# A minibinder against a Saliceae BZIP domain-containing protein

The target was a BZIP domain-containing protein from Saliceae.

Target sequence: MSSSMDNKMVAIRNGRRATRSTKRKLRDNKLTRSIKRIRADMAEINEGHERIRHGQKEVRQKFEEISKETAKLKEETNIISKQSAANQVRLDLMFQIIKARSENDAPRDAVLTQILRELINGRAEPELKQAPRGEAITRSKELGRGLSSQGLSP

Starting binder: MSEELILILAAAYIIYRQIEAIIASGGLGSPAGRRRARELQEDFDELAELFIEVAEEEERRRRRRRR

Modelled complex:
């Protein structure tokens, strides 16, 4: 145990100075290690933050792609709705033709039937005498596979 | 006469089911849905053309009976 008296006066005085100097060095070393540890932790946090930023950029890019596809789908759905409305007009003409015939109104029957024919031919290809390729008659059915041309070949 | 009504009912059925059938095929965003939309429109047009032909033939028969 120590006692030490071992360091009575002289040892105590020198021990006090050496202890004080050693204690300051230990404190400085602890502080230096704490600072290094904190810097390493901050660097690791920064790396995690950059990974999060990269993931956020990727999510935003995907959202932009989805938004573009959504707008395209809306336009295509609008096309179907317009086609359905046009088909409803044609169906109404069919009912009017039957009604005109039930009323023995031959002039009205003929006018309405011609209007219906023109609406359907206007969606298809106007047949104006010529000769495209193909005699106009079956030209649109080109040889080869089905639809002939994209539907536009004259 | 009844042929014309059958054609009208078939055309009305296409209109009634048009949107549902395209959606069931994946919508216009898929190739199958776009193909179904095109097929249904072609079927409607064929029914309308046949209706015109049947209606005109019936009118010719009625004129012949009246003279």
């Amino acid at each position: 145990m120590s006692s030490s008296m071992d360091n009575k006066m002289v040892a105590i005085r020198n021990g006090r100075r050496a202890t004080r100097s050693t204690k300051r060095k230990l404190r400085d070393n602890k502080l230096t290690r704490s600072i290094k540890r904190i810097r390493a932790d901050m660097a690791e946090i920064n790396e995690g933050h950059e990974r999060i930023r990269h993931g956020q950029k990727e999510v935003r890019q995907k959202f932009e792609e989805i938004s573009k596809e959504t707008a395209k789908l809306k336009e295509e759905t609008n096309i179907i709705s317009k086609q359905s409305a046009a088909n409803q007009v044609r169906l109404d003409l069919m009912f009017q033709i039957i009604k005109a015939r039930s009323e023995n109104d031959a002039p009205r029957d003929a006018v309405l039937t011609q209007i219906l024919r023109e609406l359907i031919n206007g969606r298809a290809e106007p047949e104006l005498k010529q000769a495209p390729r193909g005699e106009a008659i079956t030209r649109s059915k080109e040889l080869g596979r089905g639809l002939s041309s994209q539907g536009l070949s004259p | 006469m009844s042929e014309e009504l059958i054609l009208i009912l078939a055309a009305a059925y296409i209109i009634y089911r048009q949107i549902e059938a395209i959606i069931a095929s994946g919508g216009l965003g898929s190739p199958a849905g776009r193909r179904r939309a095109r097929e249904l429109q072609e079927d409607f047009d064929e029914l309308a053309e046949l209706f015109i032909e049947v209606a005109e033939e019936e009118e010719r028969r009625r004129r012949r009976r009246r003279r």

All structures and effects on binding described here came from computational prediction, not from laboratory measurement.

## The helical binding faces

The first mutant carried E49A in the binder's second helix, where the glutamate had rested against target I120. The substitution was expected to enhance affinity, and the mutant became the template, the design on which further changes were made. Alanine only grazed I120, so the benefit may have come from removing a charge beside a hydrophobic side chain.

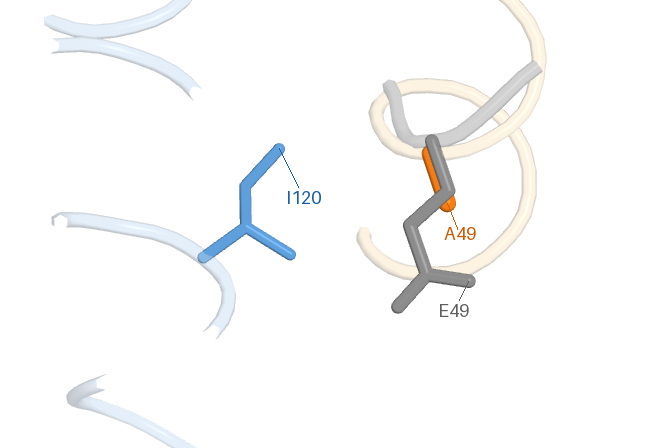
E49A beside target I120, with the old side chain gray, the new one orange and target residues blue. The close-ups each come from a single predicted structure, whose polar contacts are dashed; the discussion ignores those that don't recur across predictions.

I15L altered a first-helix residue that had packed against target N87, Q88 and L91. Affinity was expected to rise, and this mutant became the template. Leucine itself made no lasting contact. Instead the pose shifted: binder L5 and I6 reached target I98, while binder E4 lost its salt bridge to target R101. The gain probably reflected this reseating of the helix.

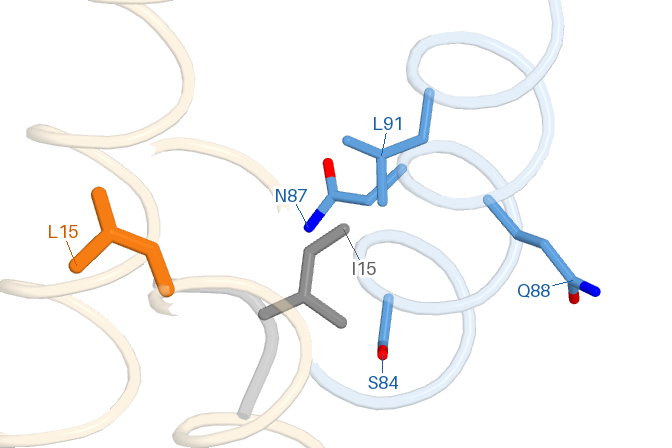
I15L with target S84, N87, Q88 and L91.

## The hydrophobic patch around target M94

Binder L9, which lay against target M94, F95 and I98, was enlarged by L9F. Expected affinity was essentially unchanged, and the template stayed. Phenylalanine kept those partners and added target L91, suggesting that the site had room for a ring but no need of one.

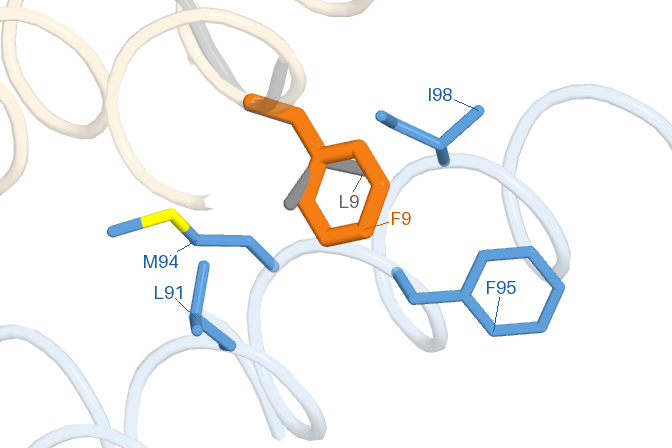
L9F with target L91, M94, F95 and I98.

F51W replaced a second-helix ring nestled among target M94, I97, I98 and L116. This was expected to reduce affinity sharply and was discarded. No reliable pose emerged, leaving no contacts to explain the loss; the larger indole may have been difficult to seat in this particular template.

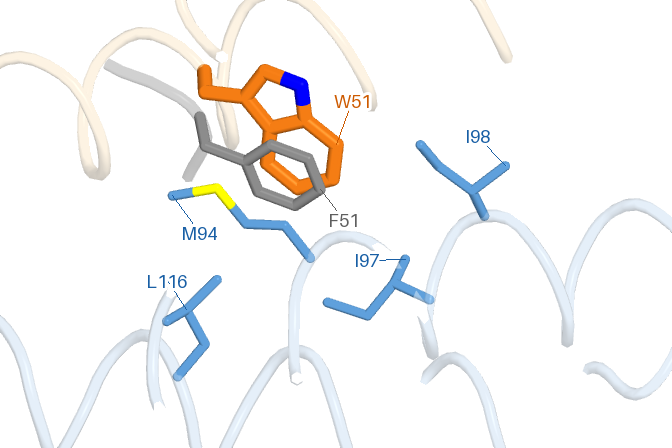
F51W with target M94, I97, I98 and L116.

## The loop and the second helix

In the binder's connecting loop, G29 had no consistent target partner. G29M left expected affinity about the same and was not retained. Methionine reached target L73, but such a peripheral contact apparently added little.

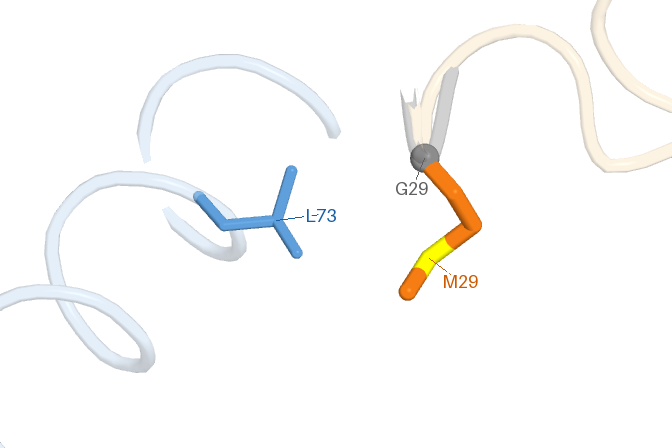
G29M beside target L73.

The next mutant combined A12F, I52K and E58H. Binder A12 had brushed target L91 and M94, I52 had packed against target L116 and R117, and E58 had formed a salt bridge with target R101. Expected affinity fell steeply, and the template was kept. F12 packed on L91 and M94, but K52 traded L116 for target I120, and H58 scarcely reached R101. A lysine beside R117 and a lost salt bridge were both plausible costs, though no substitution could be blamed individually.

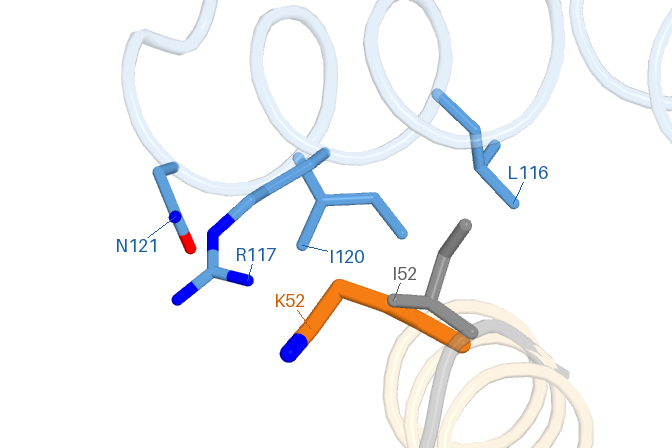
I52K with target L116, R117, I120 and N121, the old binder overlaid on the new pose.

R38P replaced a second-helix arginine that had formed a salt bridge with target E76. A large reduction in affinity was expected, so it was dropped. Proline held no target contact, and the pose shifted, taking binder L5 and I6 off target I98. Because proline lacks a backbone amide hydrogen, it probably disturbed the helix as well as removing the charge pair.

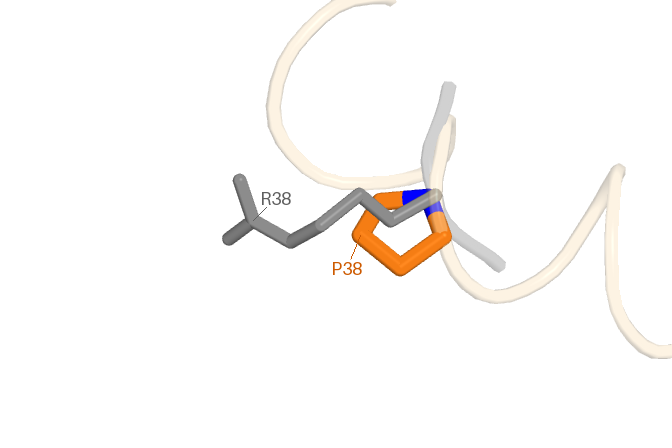
R38P, with the old binder overlaid on the new pose.

## The central interface

L5Y, E20Y and F51D were introduced together. Binder L5 had touched target I98 and R101, E20 had hydrogen-bonded to target S84, and F51 had occupied the hydrophobic patch around target M94. The combination was expected to reduce affinity greatly and was abandoned. The model found no dependable pose. Burying aspartate among nonpolar side chains was a likely penalty, but its effect could not be separated from those of the tyrosines.

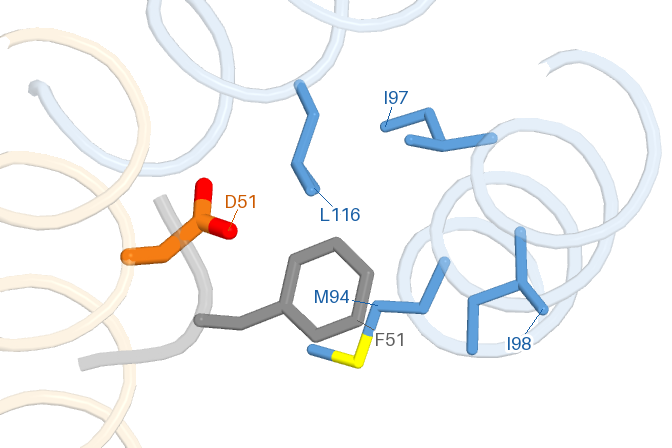
F51D with target M94, I97, I98 and L116, the mutant overlaid on the template's pose.

Y16F removed the hydroxyl from a first-helix ring that leaned on target N87, Q88 and L91. Expected affinity hardly moved, and the template stood. Phenylalanine preserved all of that packing, implying that the hydroxyl was dispensable.

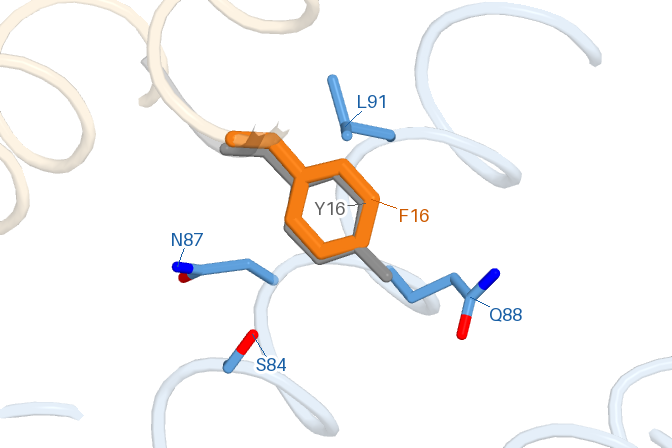
Y16F with target S84, N87, Q88 and L91.

Y16F was then combined with A49I and R60Y. Besides the Y16 packing just described, binder A49 had grazed target I120, while R60 had no regular partner. Again no appreciable change in affinity was expected, and none of the three was kept. F16 retained its contacts, I49 packed against I120, and Y60 remained unengaged. Restoring bulk at position 49 thus brought no evident reward in this combination.

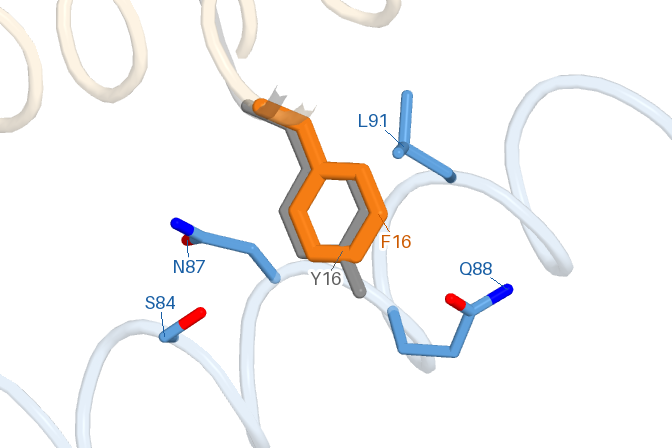
Y16F in the triple mutant, with target S84, N87, Q88 and L91.

## The second helix along target I120

Another mutant carried M1L, R38E and A48R. Binder M1 had lightly touched target S102, R38 had paired with target E76, and A48 had sat against target I120. It was expected to reduce affinity and was set aside. L1 packed on S102, while E38 lost the salt bridge and lay against target I80. R48 reached target L116 and I120 but also brought its positive charge close to target R90. Either charge change could have outweighed the added packing.

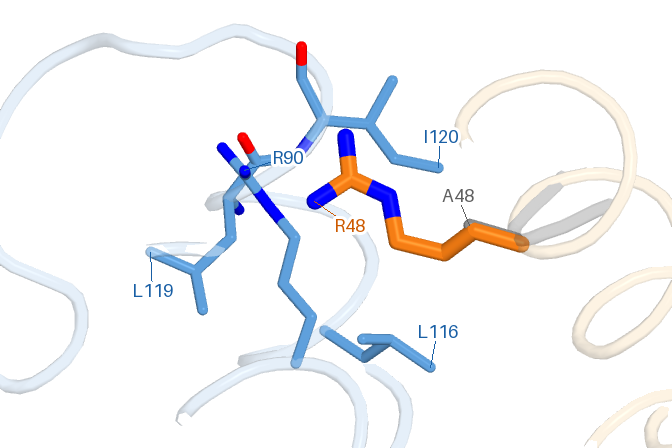
A48R with target R90, L116, L119 and I120, the old binder overlaid on the new pose.

I52F put a ring in place of the binder isoleucine that touched target L116 and R117. Lower affinity was expected, and isoleucine stayed. Like lysine before it, phenylalanine contacted R117 and target I120 but lost L116. The pose also shifted, separating binder L9 from target M94. A compact aliphatic side chain seemed to fit this spot better.

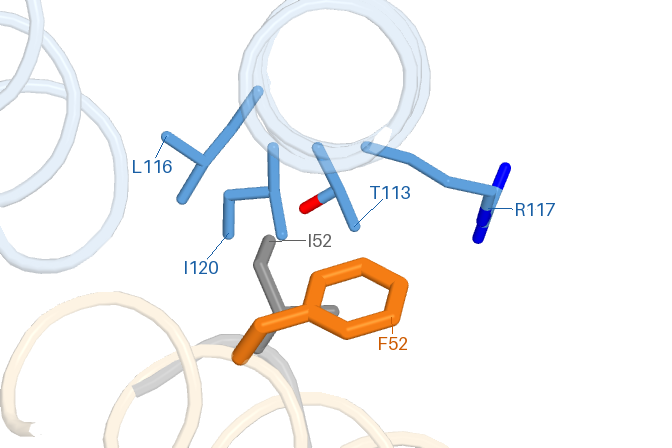
I52F with target T113, L116, R117 and I120.

## The edges of the interface

Near the end of the binder's first helix, I23 only skimmed target I80, S81 and S84. I23L was expected to leave affinity much as it was and was not adopted. Leucine made the same glancing contacts, so branching probably mattered little here.

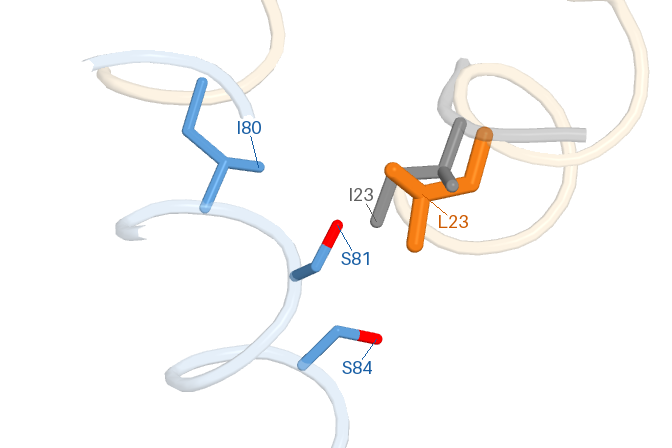
I23L with target I80, S81 and S84.

E20D shortened the binder side chain that hydrogen-bonded to target S84. The expected effect on affinity was negligible, and glutamate remained. Aspartate no longer held the bond, which suggested that it had contributed little, as is common where water competes for polar groups.

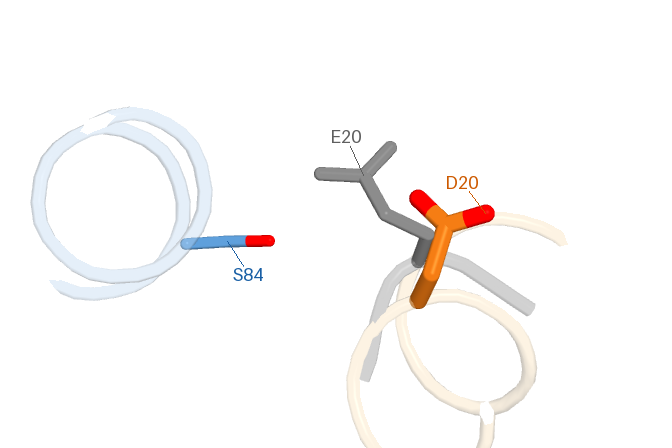
E20D beside target S84.

Binder R62 had placed a positive charge near target R101. With R62Q, expected affinity stayed level, leaving the template in place. Glutamine removed the like-charge pairing but found no stable partner; the repulsion had presumably been mild.

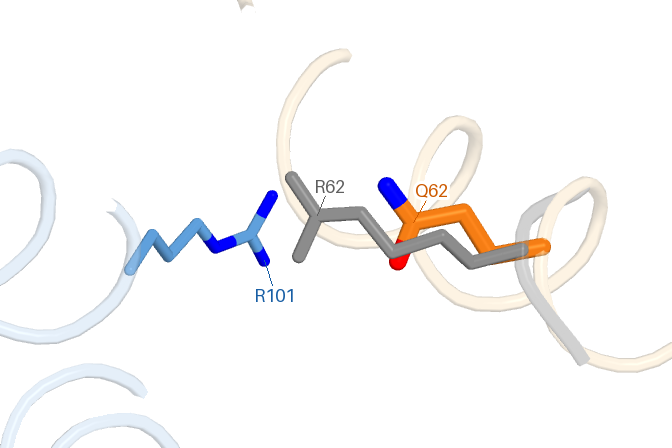
R62Q beside target R101.

R34E reversed the charge of a binder residue that packed against target L73, E76 and I80 and formed a salt bridge with E76. This was expected to reduce affinity and was rejected. Glutamate still touched E76 and I80 but lost L73 and now faced a like charge. Turning attraction into repulsion was the likely cost, which a new hydrogen bond between binder Y16 and target Q88 did not offset.

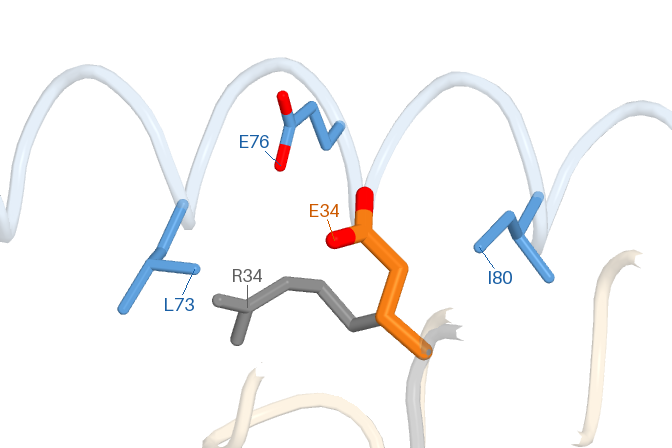
R34E with target L73, E76 and I80, the old binder overlaid on the new pose.

## The aromatic site and its surroundings

I14S, F51W and E59M were made together. Binder I14 had no steady target contact, F51 lay among target M94, I97, I98 and L116, and E59 sat near the like-charged target D109. This mutant was expected to enhance affinity and became the template. S14 stayed out of contact, W51 kept all the phenylalanine's partners, and M59 packed against target A110 and T113, while binder L5 and I6 left I98.

Exchanging repulsion for packing at position 59 was a plausible benefit, but no mutant isolated it. Since F51W alone had been expected to reduce affinity sharply, tryptophan's fit apparently depended on one or both accompanying substitutions.

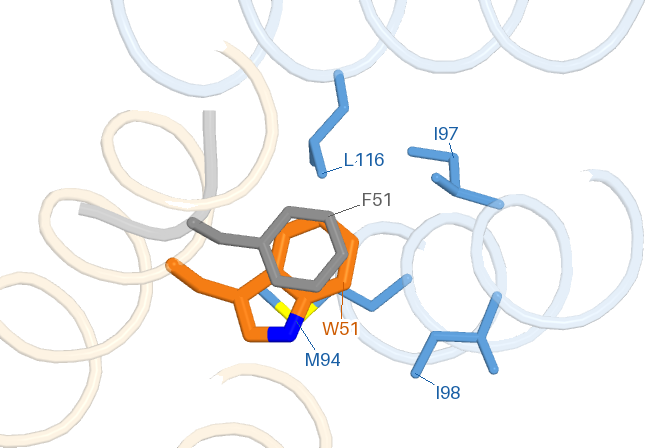
F51W in the triple mutant, with target M94, I97, I98 and L116.

Y16Q, P31A and W51Y were then applied to this template. Binder Y16 had packed against target N87, Q88 and L91, P31 had no persistent contact, and W51 filled the site around target M94. Expected affinity was about equal, so the template was retained. Q16 hydrogen-bonded to target S84 and N87, and A31 remained unengaged. Y51 hydrogen-bonded to the M94 backbone and kept packing on M94 and target L116, but lost target I97 and I98. New polar bonds may have balanced the lost packing.

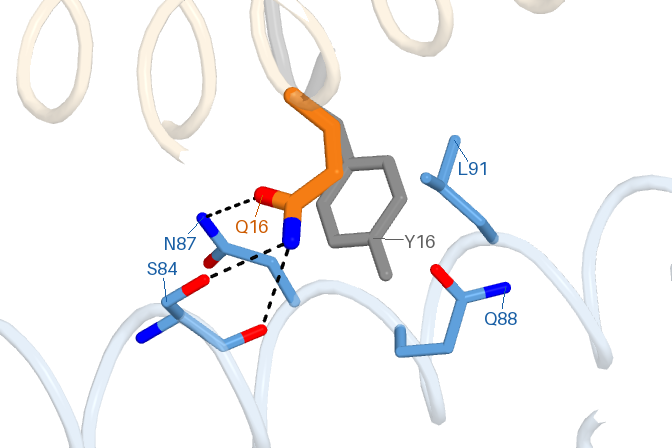
Y16Q with target S84, N87, Q88 and L91, the old binder overlaid on the new pose.

## What the target favored

The best design carried I14S, I15L, E49A, F51W and E59M. Its modelled interface was confident, and its expected affinity was far above that of the starting binder.

Final binder: MSEELILILAAAYSLYRQIEAIIASGGLGSPAGRRRARELQEDFDELAALWIEVAEEEMRRRRRRRR

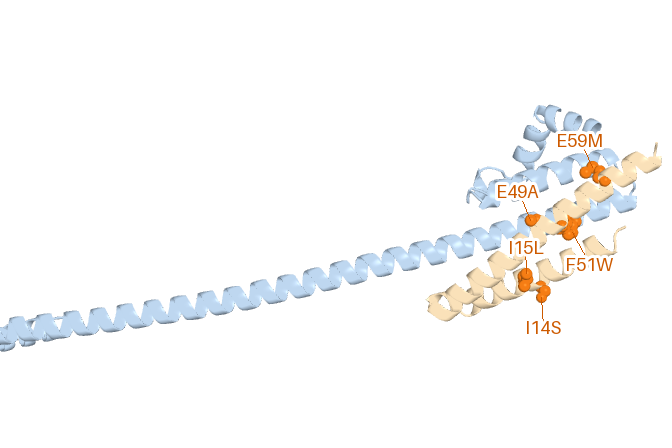
The final complex, with the target pale blue, the binder pale orange and side chains that differ from the start as orange spheres.

The predictions favored a hydrophobic core, with an aromatic residue at binder position 51 against target M94, I97, I98 and L116. Phenylalanine served there, while tryptophan and tyrosine were accommodated only alongside other substitutions. Isoleucine suited position 52 against target L116, R117 and I120, with alanines at 48 and 49 nearby. On the first helix, leucine was preferred to isoleucine at 15, apparently through the pose, and L9, Y13 and Y16 covered the target's L91 to F95 surface. Positions 9 and 16 also accepted phenylalanine.

Around this core, the predictions favored complementary charge: arginine at binder position 34 facing target E76, and acidic residues at 45 for target R90 and R123, 53 and 56 for target R117, and 58 for target R101. Of these, only position 34 was tested alone. An uncharged methionine at 59, near target D109, belonged to the best combination.

The predictions argued against glutamate at binder position 34, proline at 38 and phenylalanine at 52 and, less conclusively, against charged residues at 48, 51 and 52.